Tuning a Small Binder Against the Strand Edges of a DUF4232 Domain

An exposed β-strand poses two chemical problems at once. Its backbone amides and carbonyls need hydrogen-bond partners in the correct register, while the side chains beside them need a complementary surface. The site considered here, on a DUF4232 domain-containing protein from Microbacteriaceae, offered two such strands with nonpolar residues between them. All structures and binding effects below were computed from modelled interfaces, and none was measured.

Target sequence: MEVTLVLTNNGSAQCALQGWPGVSFVGDGNGTQLGAPADFDRSAPHPTVTLQPGGTAQAALKIVQAGNYSESECDPKQADGFRVYPPGSTESLFVKDADVTACQSDSISLLTVKALVPGA

Starting binder, 75 residues: MKEKYKLYVSENGFSYRNNGIAYYYPKKDSTKIELILGPPEPQEFTYEELLKLLIEFGYSKEEAEKIIEKIEKLQ

Predicted structure:
């Protein structure tokens, strides 16, 4: 499954973004990270994206189904959604999604994110 | 007031901000997650307006009511 992370510059000045957003499953009703954070897909260039006010950047997020692994490998748990950190940001975004299952095992990686590129 | 909810609404979902965290609620059908960098320009919604918005976004009434309760607890 693939989802597009779209970052919009809502400020009054241009900004620059480069690299990979941080992405993890969170749960337990309190923002607790479940399992490993997203692996960075380094197969494509990671340009600096300069955004004018109103401009967008995007990154593809691949989500593997927890059911592809045995319960003993995955240690599955229903998540509350995702936490996303824009590159270089100390602030995070919580994304509600009650229909996702995380693997609590740190040895299983369900999430892979590509670097930010200019939006469409 | 608990009767007013300040939200940023887009075609793919809505968000609200509390204590440095942005909470995003996507449309159920969307394959896009929108992150807003910089100061938000929120709109004010009543409880009834927010419930209607969530239903239009594909949440059941029960899901929508629970989401609004969560937002109220965070305010």
């Amino acid at each position: 499954m693939e989802v597009t992370l779209v970052l919009t510059n809502n400020g009054s000045a241009q900004c620059a973004l480069q690299g990979w957003p941080g992405v993890s499953f969170v749960g337990d009703g309190n923002g607790t990270q479940l399992g490993a954070p997203a692996d960075f897909d380094r197969s494509a260039p990671h340009p600096t994206v300069t955004l004018q006010p109103g401009g967008t950047a995007q990154a593809a997020l691949k989500i593997v189904q927890a059911g592809n692994y045995s319960e003993s490998e995955c240690d599955p748990k229903q998540a509350d959604g995702f936490r996303v950190y824009p590159p270089g940001s100390t602030e995070s975004l919580f994304v509600k999604d009650a229909d996702v299952t995380a693997c609590q095992s740190d040895s299983i990686s369900l999430l892979t994110v590509k670097a930010l590129v200019p939006g469409a | 007031m608990k009767e007013k909810y300040k939200l940023y609404v887009s075609e793919n979902g809505f968000s609200y901000r509390n204590n440095g965290i942005a909470y995003y609620y996507p449309k159920k059908d969307s394959t896009k997650i929108e992150l807003i960098l910089g100061p938000p320009e929120p709109q004010e919604f009543t409880y009834e307006e927010l419930l209607k918005l969530l239903i239009e976004f594909g949440y059941s009434k029960e899901e929508a009511e629970k989401i609004i309760e969560k937002i109220e607890k965070l305010q």

In the starting model, the binder's third strand paired with target Ser92, Phe94 and Lys96, and its fourth strand with target Thr4, Val6 and Thr8. Binder Arg17 and Lys28 formed salt bridges with target Glu91 and Asp99, respectively. Each round was compared with the baseline, the best design up to that point.

In round 1, A22T left predicted affinity about the same. Binder Ala22, in the third strand, had rested against target Leu93 and made backbone hydrogen bonds to Ser92 and Phe94. Threonine kept all but the Ser92 bond, and a few packing contacts elsewhere disappeared. Although threonine generally suits strands, it brought no net benefit, and the baseline stood.

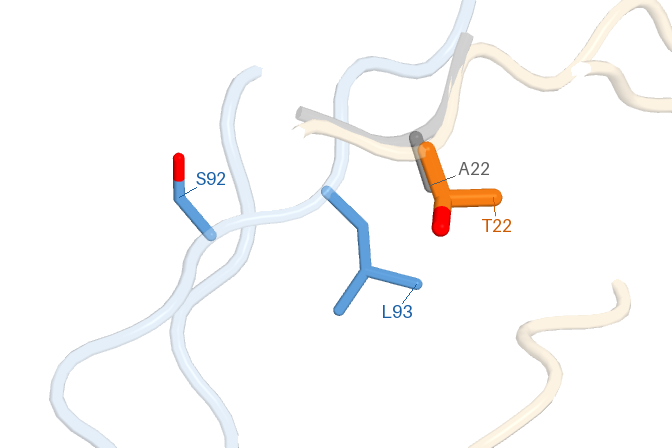
A22T beside target Ser92 and Leu93, with the old side chain in gray, the new one in orange and target residues in blue. Only one of the repeated predictions is pictured each time, with dashes for its possible hydrogen bonds; the description keeps to bonds found in a majority of the models.

Round 2 introduced L35I, which was expected to enhance affinity. Binder Leu35, in the fourth strand, had touched target Leu7, Val84, Pro86 and Leu93. Isoleucine touched only Leu7 and Leu93, while retaining the backbone bonds to Val6 and Thr8. The contacts therefore did not explain the gain, but a β-branched side chain favors an extended backbone and may have steadied the pairing. L35I entered the baseline.

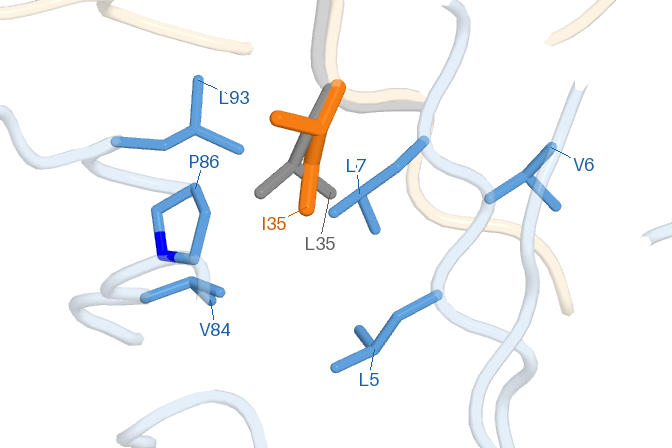
L35I among target Leu5, Val6, Leu7, Val84, Pro86 and Leu93.

Y24T, in round 3, was predicted to destabilize the complex. Binder Tyr24 had reached from the third strand across target Leu93 and Val95. Threonine preserved the backbone bonds to Phe94 and Lys96 but reached only Val95, and binder Ala22 lost its hold on Ser92 and Leu93. New contacts from the fourth strand did not compensate. The aromatic ring probably covered nonpolar surface that a short side chain could not, so tyrosine stayed.

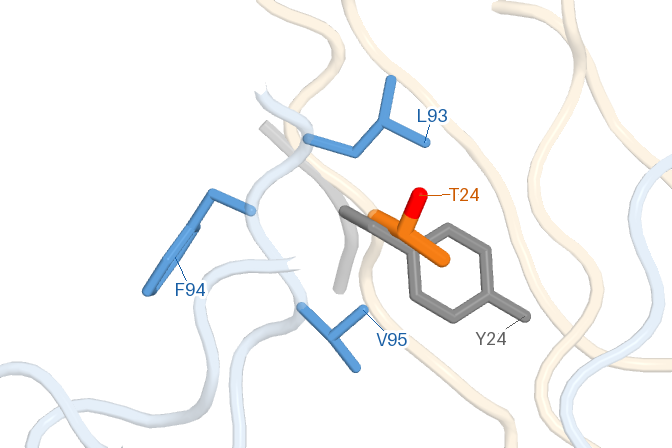
Y24T near target Leu93, Phe94 and Val95.

Round 4 returned to A22T and again came out level in the prediction. This time threonine reproduced all of alanine's contacts, including the bond to target Ser92. Either small residue seemed acceptable, and the baseline was unchanged.

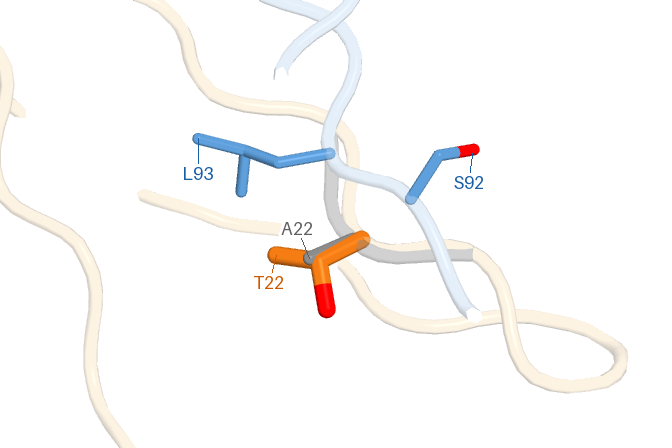
A22T with target Ser92 and Leu93.

The pair A22T+P40E gave a predicted gain in round 5. Binder Thr22 made the same contacts as alanine, and loop residue 40 only grazed target Asn10, whether proline or glutamate. Elsewhere, binder Lys32 regained a contact with target Val6, while binder Leu37 lost one with Pro86. Since A22T alone had been neutral, the gain may have come from P40E or from the combination, but the contacts offered no clear cause. Both mutations were carried forward.

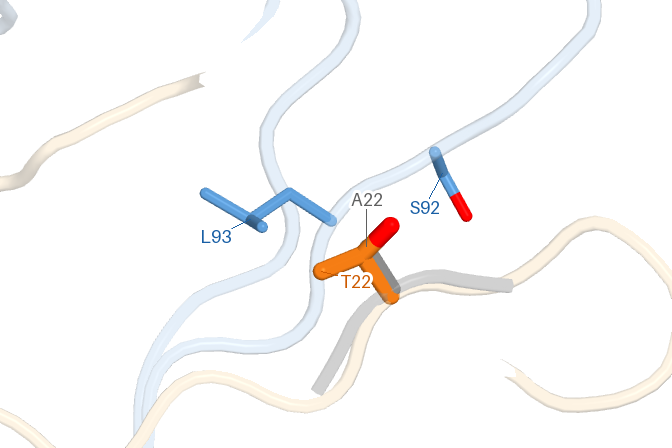
The A22T mutation of the pair, next to target Ser92 and Leu93.

In round 6, I21N came out behind in the prediction. Binder Ile21, in the third strand, had made only glancing contact with target Ser92 and Phe94. Asparagine lay against Phe94, but neighboring Thr22 lost its backbone bond to Ser92. Asparagine favors strands much less than isoleucine does and may have loosened this end of the pairing. The mutation was dropped.

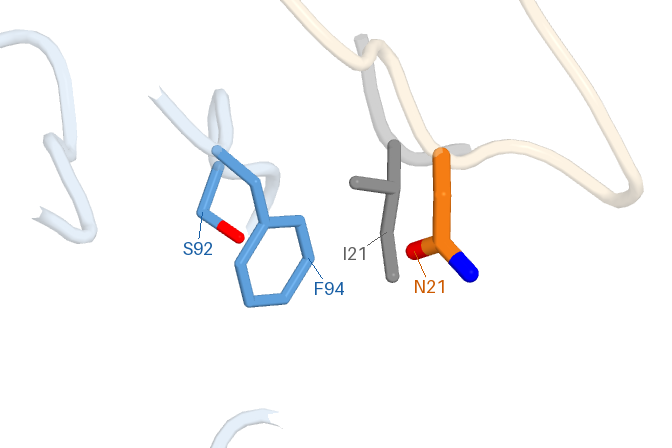
I21N alongside target Ser92 and Phe94.

A large predicted loss followed Y25H in round 7. Both tyrosine and histidine lay against target Lys96 from the third strand, but the salt bridge between binder Lys28 and target Asp99 vanished. The larger tyrosine ring may have been a better platform for the lysine's aliphatic chain and helped position the following loop. Tyr25 was retained.

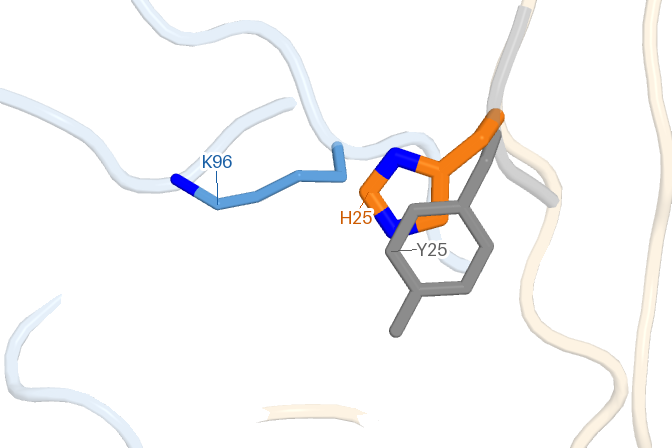
Y25H against target Lys96.

Round 8 tested I35N, which was expected to reduce affinity. Asparagine kept the backbone bonds and the contact with target Leu93 but no longer reached Leu7, and binder Leu37 drew away from Thr8 and Leu17. A polar amide is costly to bury among leucines. Taken with round 2, this suggested that position 35 needed a nonpolar side chain, and isoleucine remained.

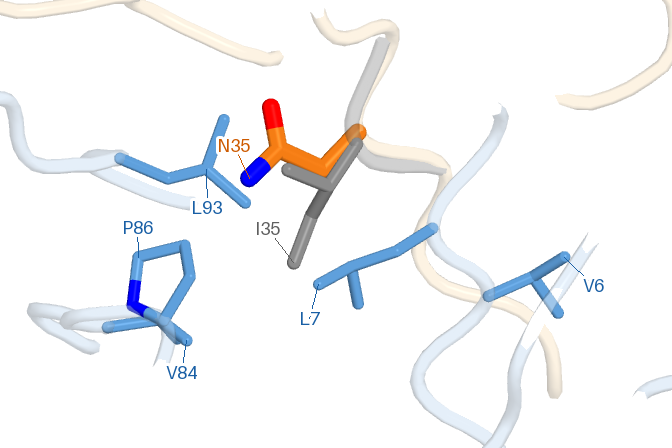
I35N surrounded by target Val6, Leu7, Val84, Pro86 and Leu93.

L37S, in round 9, was predicted to destabilize the complex severely. Binder Leu37, in the fourth strand, had nestled against target Leu7, Thr8 and Leu17 while its backbone bonded to Thr8 and Asn10. With serine, no reliable binding arrangement emerged, so new contacts could not be assigned. The small hydroxyl side chain presumably could not replace a hydrophobic anchor, and the variant was discarded.

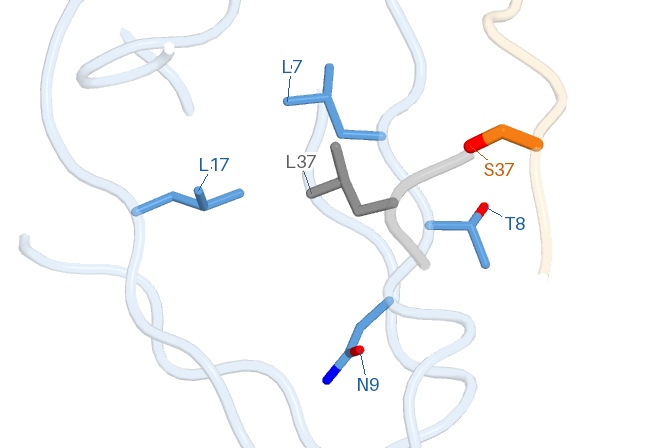
L37S laid onto the earlier design's pose, near target Leu7, Thr8, Asn9 and Leu17.

In round 10, E40R made little difference to predicted affinity. Arginine, like glutamate, merely brushed target Asn10, although binder Leu37 lost its packing against Thr8. Tolerance of a charge reversal argued against a specific electrostatic role for this loop position. Glutamate stayed in the baseline.

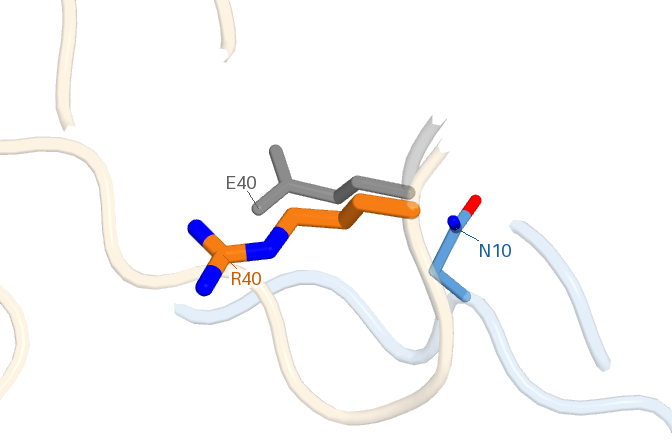
E40R near target Asn10.

Round 11 combined I33G+E34P and came out far behind in the prediction. In the fourth strand, binder Ile33 had packed against target Val3, Leu5 and Val95 and made backbone bonds to Thr4 and Val6, whereas Glu34 had scarcely met the target. The variant could not be placed with confidence. Glycine removes a hydrophobic side chain, and proline removes a backbone NH and distorts strands, so either could have been responsible. Neither was kept.

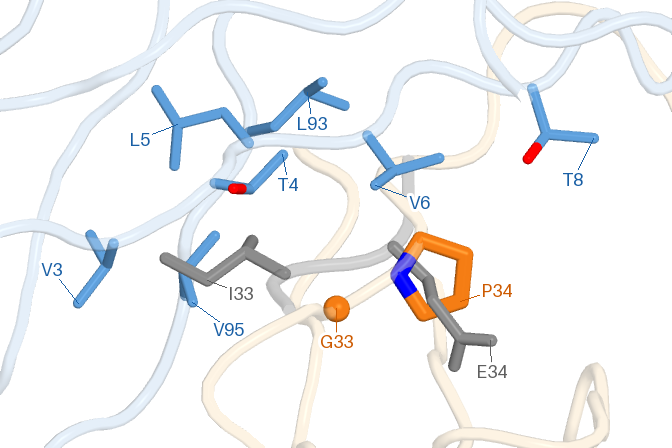
I33G+E34P with target Val3, Thr4, Leu5, Val6, Thr8, Leu93 and Val95.

I36L was predicted to stabilize the complex in round 12. In the fourth strand, binder Ile36 had packed only against target Asn10, whereas leucine reached Thr8 as well. Branching one carbon farther from the backbone apparently suited this surface. The same two isomers had ranked in the opposite order at position 35, a reminder that local fit can outweigh general strand preference. I36L joined the baseline.

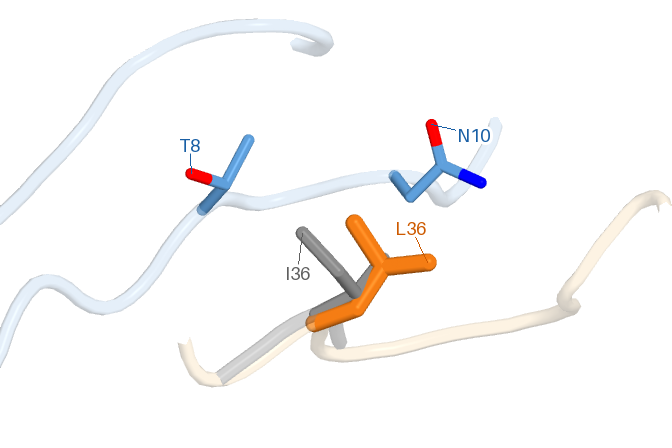
I36L beside target Thr8 and Asn10.

Round 13 brought I21N+P39E and a large predicted loss. Binder Asn21 made no persistent target contact, and Thr22 again lost its bond to target Ser92. In the loop after the fourth strand, replacing Pro39 removed its backbone hydrogen bond to target Asn10. Binder Glu40 gained a bond to Asn10, but Leu36 left Thr8. This round alone could not apportion the loss, and the baseline held.

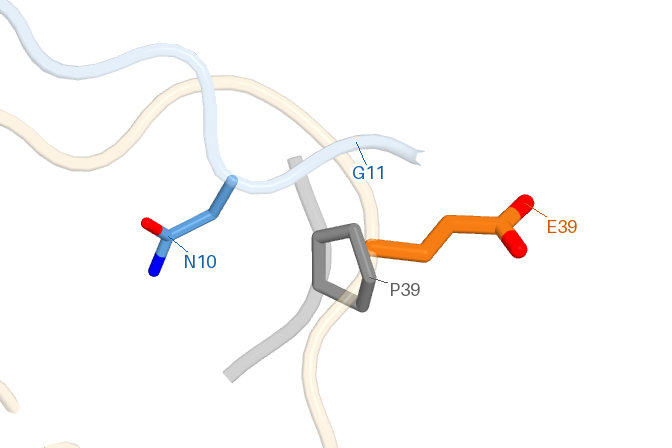
The P39E mutation of the pair, near target Asn10 and Gly11.

Y5F+I21N, in round 14, was expected to reduce affinity sharply. Binder position 5, in the first strand, had no lasting target contact as either tyrosine or phenylalanine. Asn21 only skimmed target Phe94, and the bond from Thr22 to Ser92 was again absent. Suspicion fell on I21N, although an effect of Y5F on the binder's own fold could not be excluded. Both were rejected.

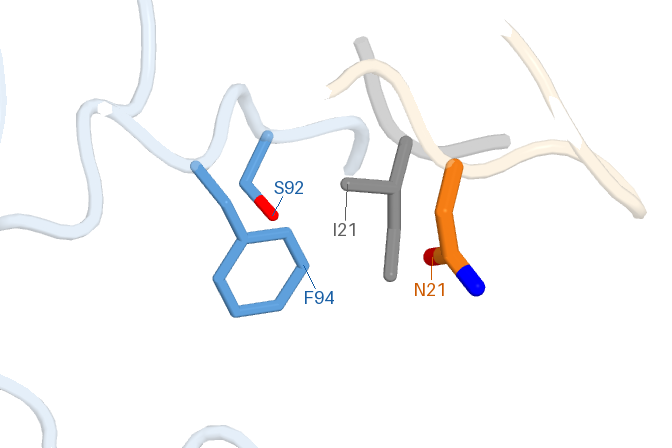
The I21N mutation of the pair, beside target Ser92 and Phe94.

Round 15 applied I21N alone to the current baseline, and it fell far behind in the prediction. Asparagine had no stable target contact, and binder Thr22 once more lost its bond to target Ser92. I21N was thus sufficient for a large loss without either partner. Because that bond had also disappeared harmlessly in round 1, its absence was perhaps a symptom of a less well-ordered strand. Ile21 stayed.

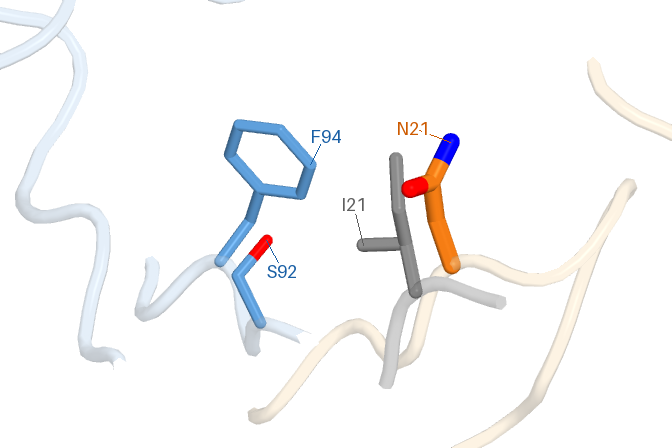
I21N with target Ser92 and Phe94.

In round 16, P39E alone was predicted to destabilize the complex greatly. Glutamate lost the backbone bond that binder Pro39 had made to target Asn10 and only brushed Asn10 and Gly11. Farther away, binder Pro26 left target Val95, and the salt bridge from Lys28 to Asp99 broke. Proline's rigid ring probably held its carbonyl in position for Asn10, so it was retained.

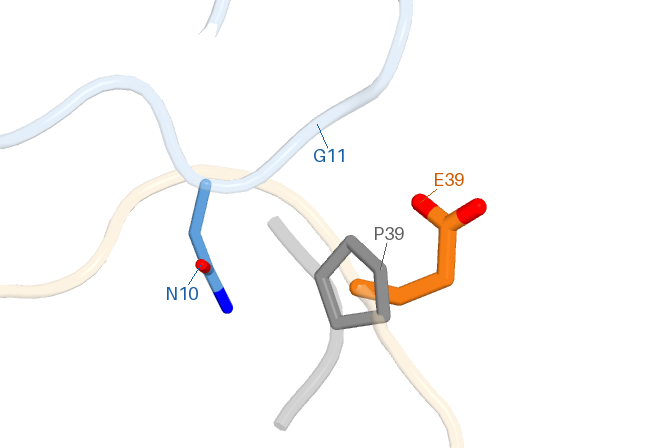
P39E near target Asn10 and Gly11.

The best design overall was the baseline from round 12, carrying A22T+L35I+I36L+P40E. It came out far ahead of the start in the prediction, with a confidently modelled interface.

Final binder: MKEKYKLYVSENGFSYRNNGITYYYPKKDSTKIEILLGPEEPQEFTYEELLKLLIEFGYSKEEAEKIIEKIEKLQ

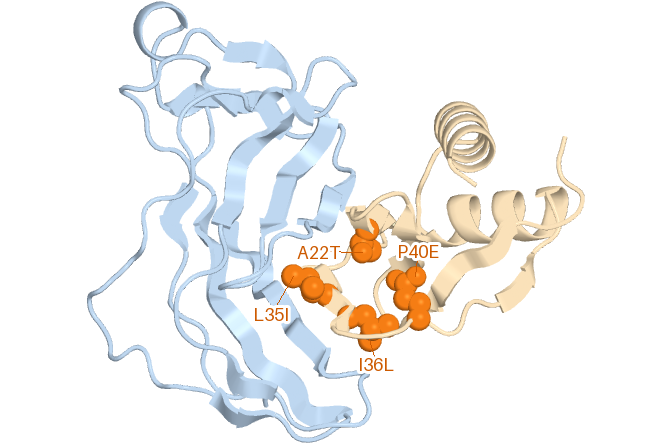
The final complex, with the target in pale blue, the binder in pale orange and the side chains that differ from the start as orange spheres.

For this target, the predictions favored two well-ordered binder strands, one pairing with target Ser92 to Lys96 and the other with Thr4 to Asn10, backed by nonpolar side chains. Binder Ile33, Ile35 and Leu37 covered the patch running from target Val3 and Leu5 to Leu7, Leu17 and Leu93, while Leu36 fitted against Thr8 and Asn10. Tyrosine was preferred at binder position 24, over target Leu93 and Val95, and at position 25, beside Lys96, with Lys28 nearby to meet Asp99. Ile21 and Pro39 mattered despite little side-chain contact, whereas position 22 accepted alanine or threonine and position 40 accepted either charge. The changes to avoid were small or polar replacements at binder positions 24, 35 and 37, histidine at 25, asparagine at 21, glutamate at 39, and the glycine and proline pair within the fourth strand.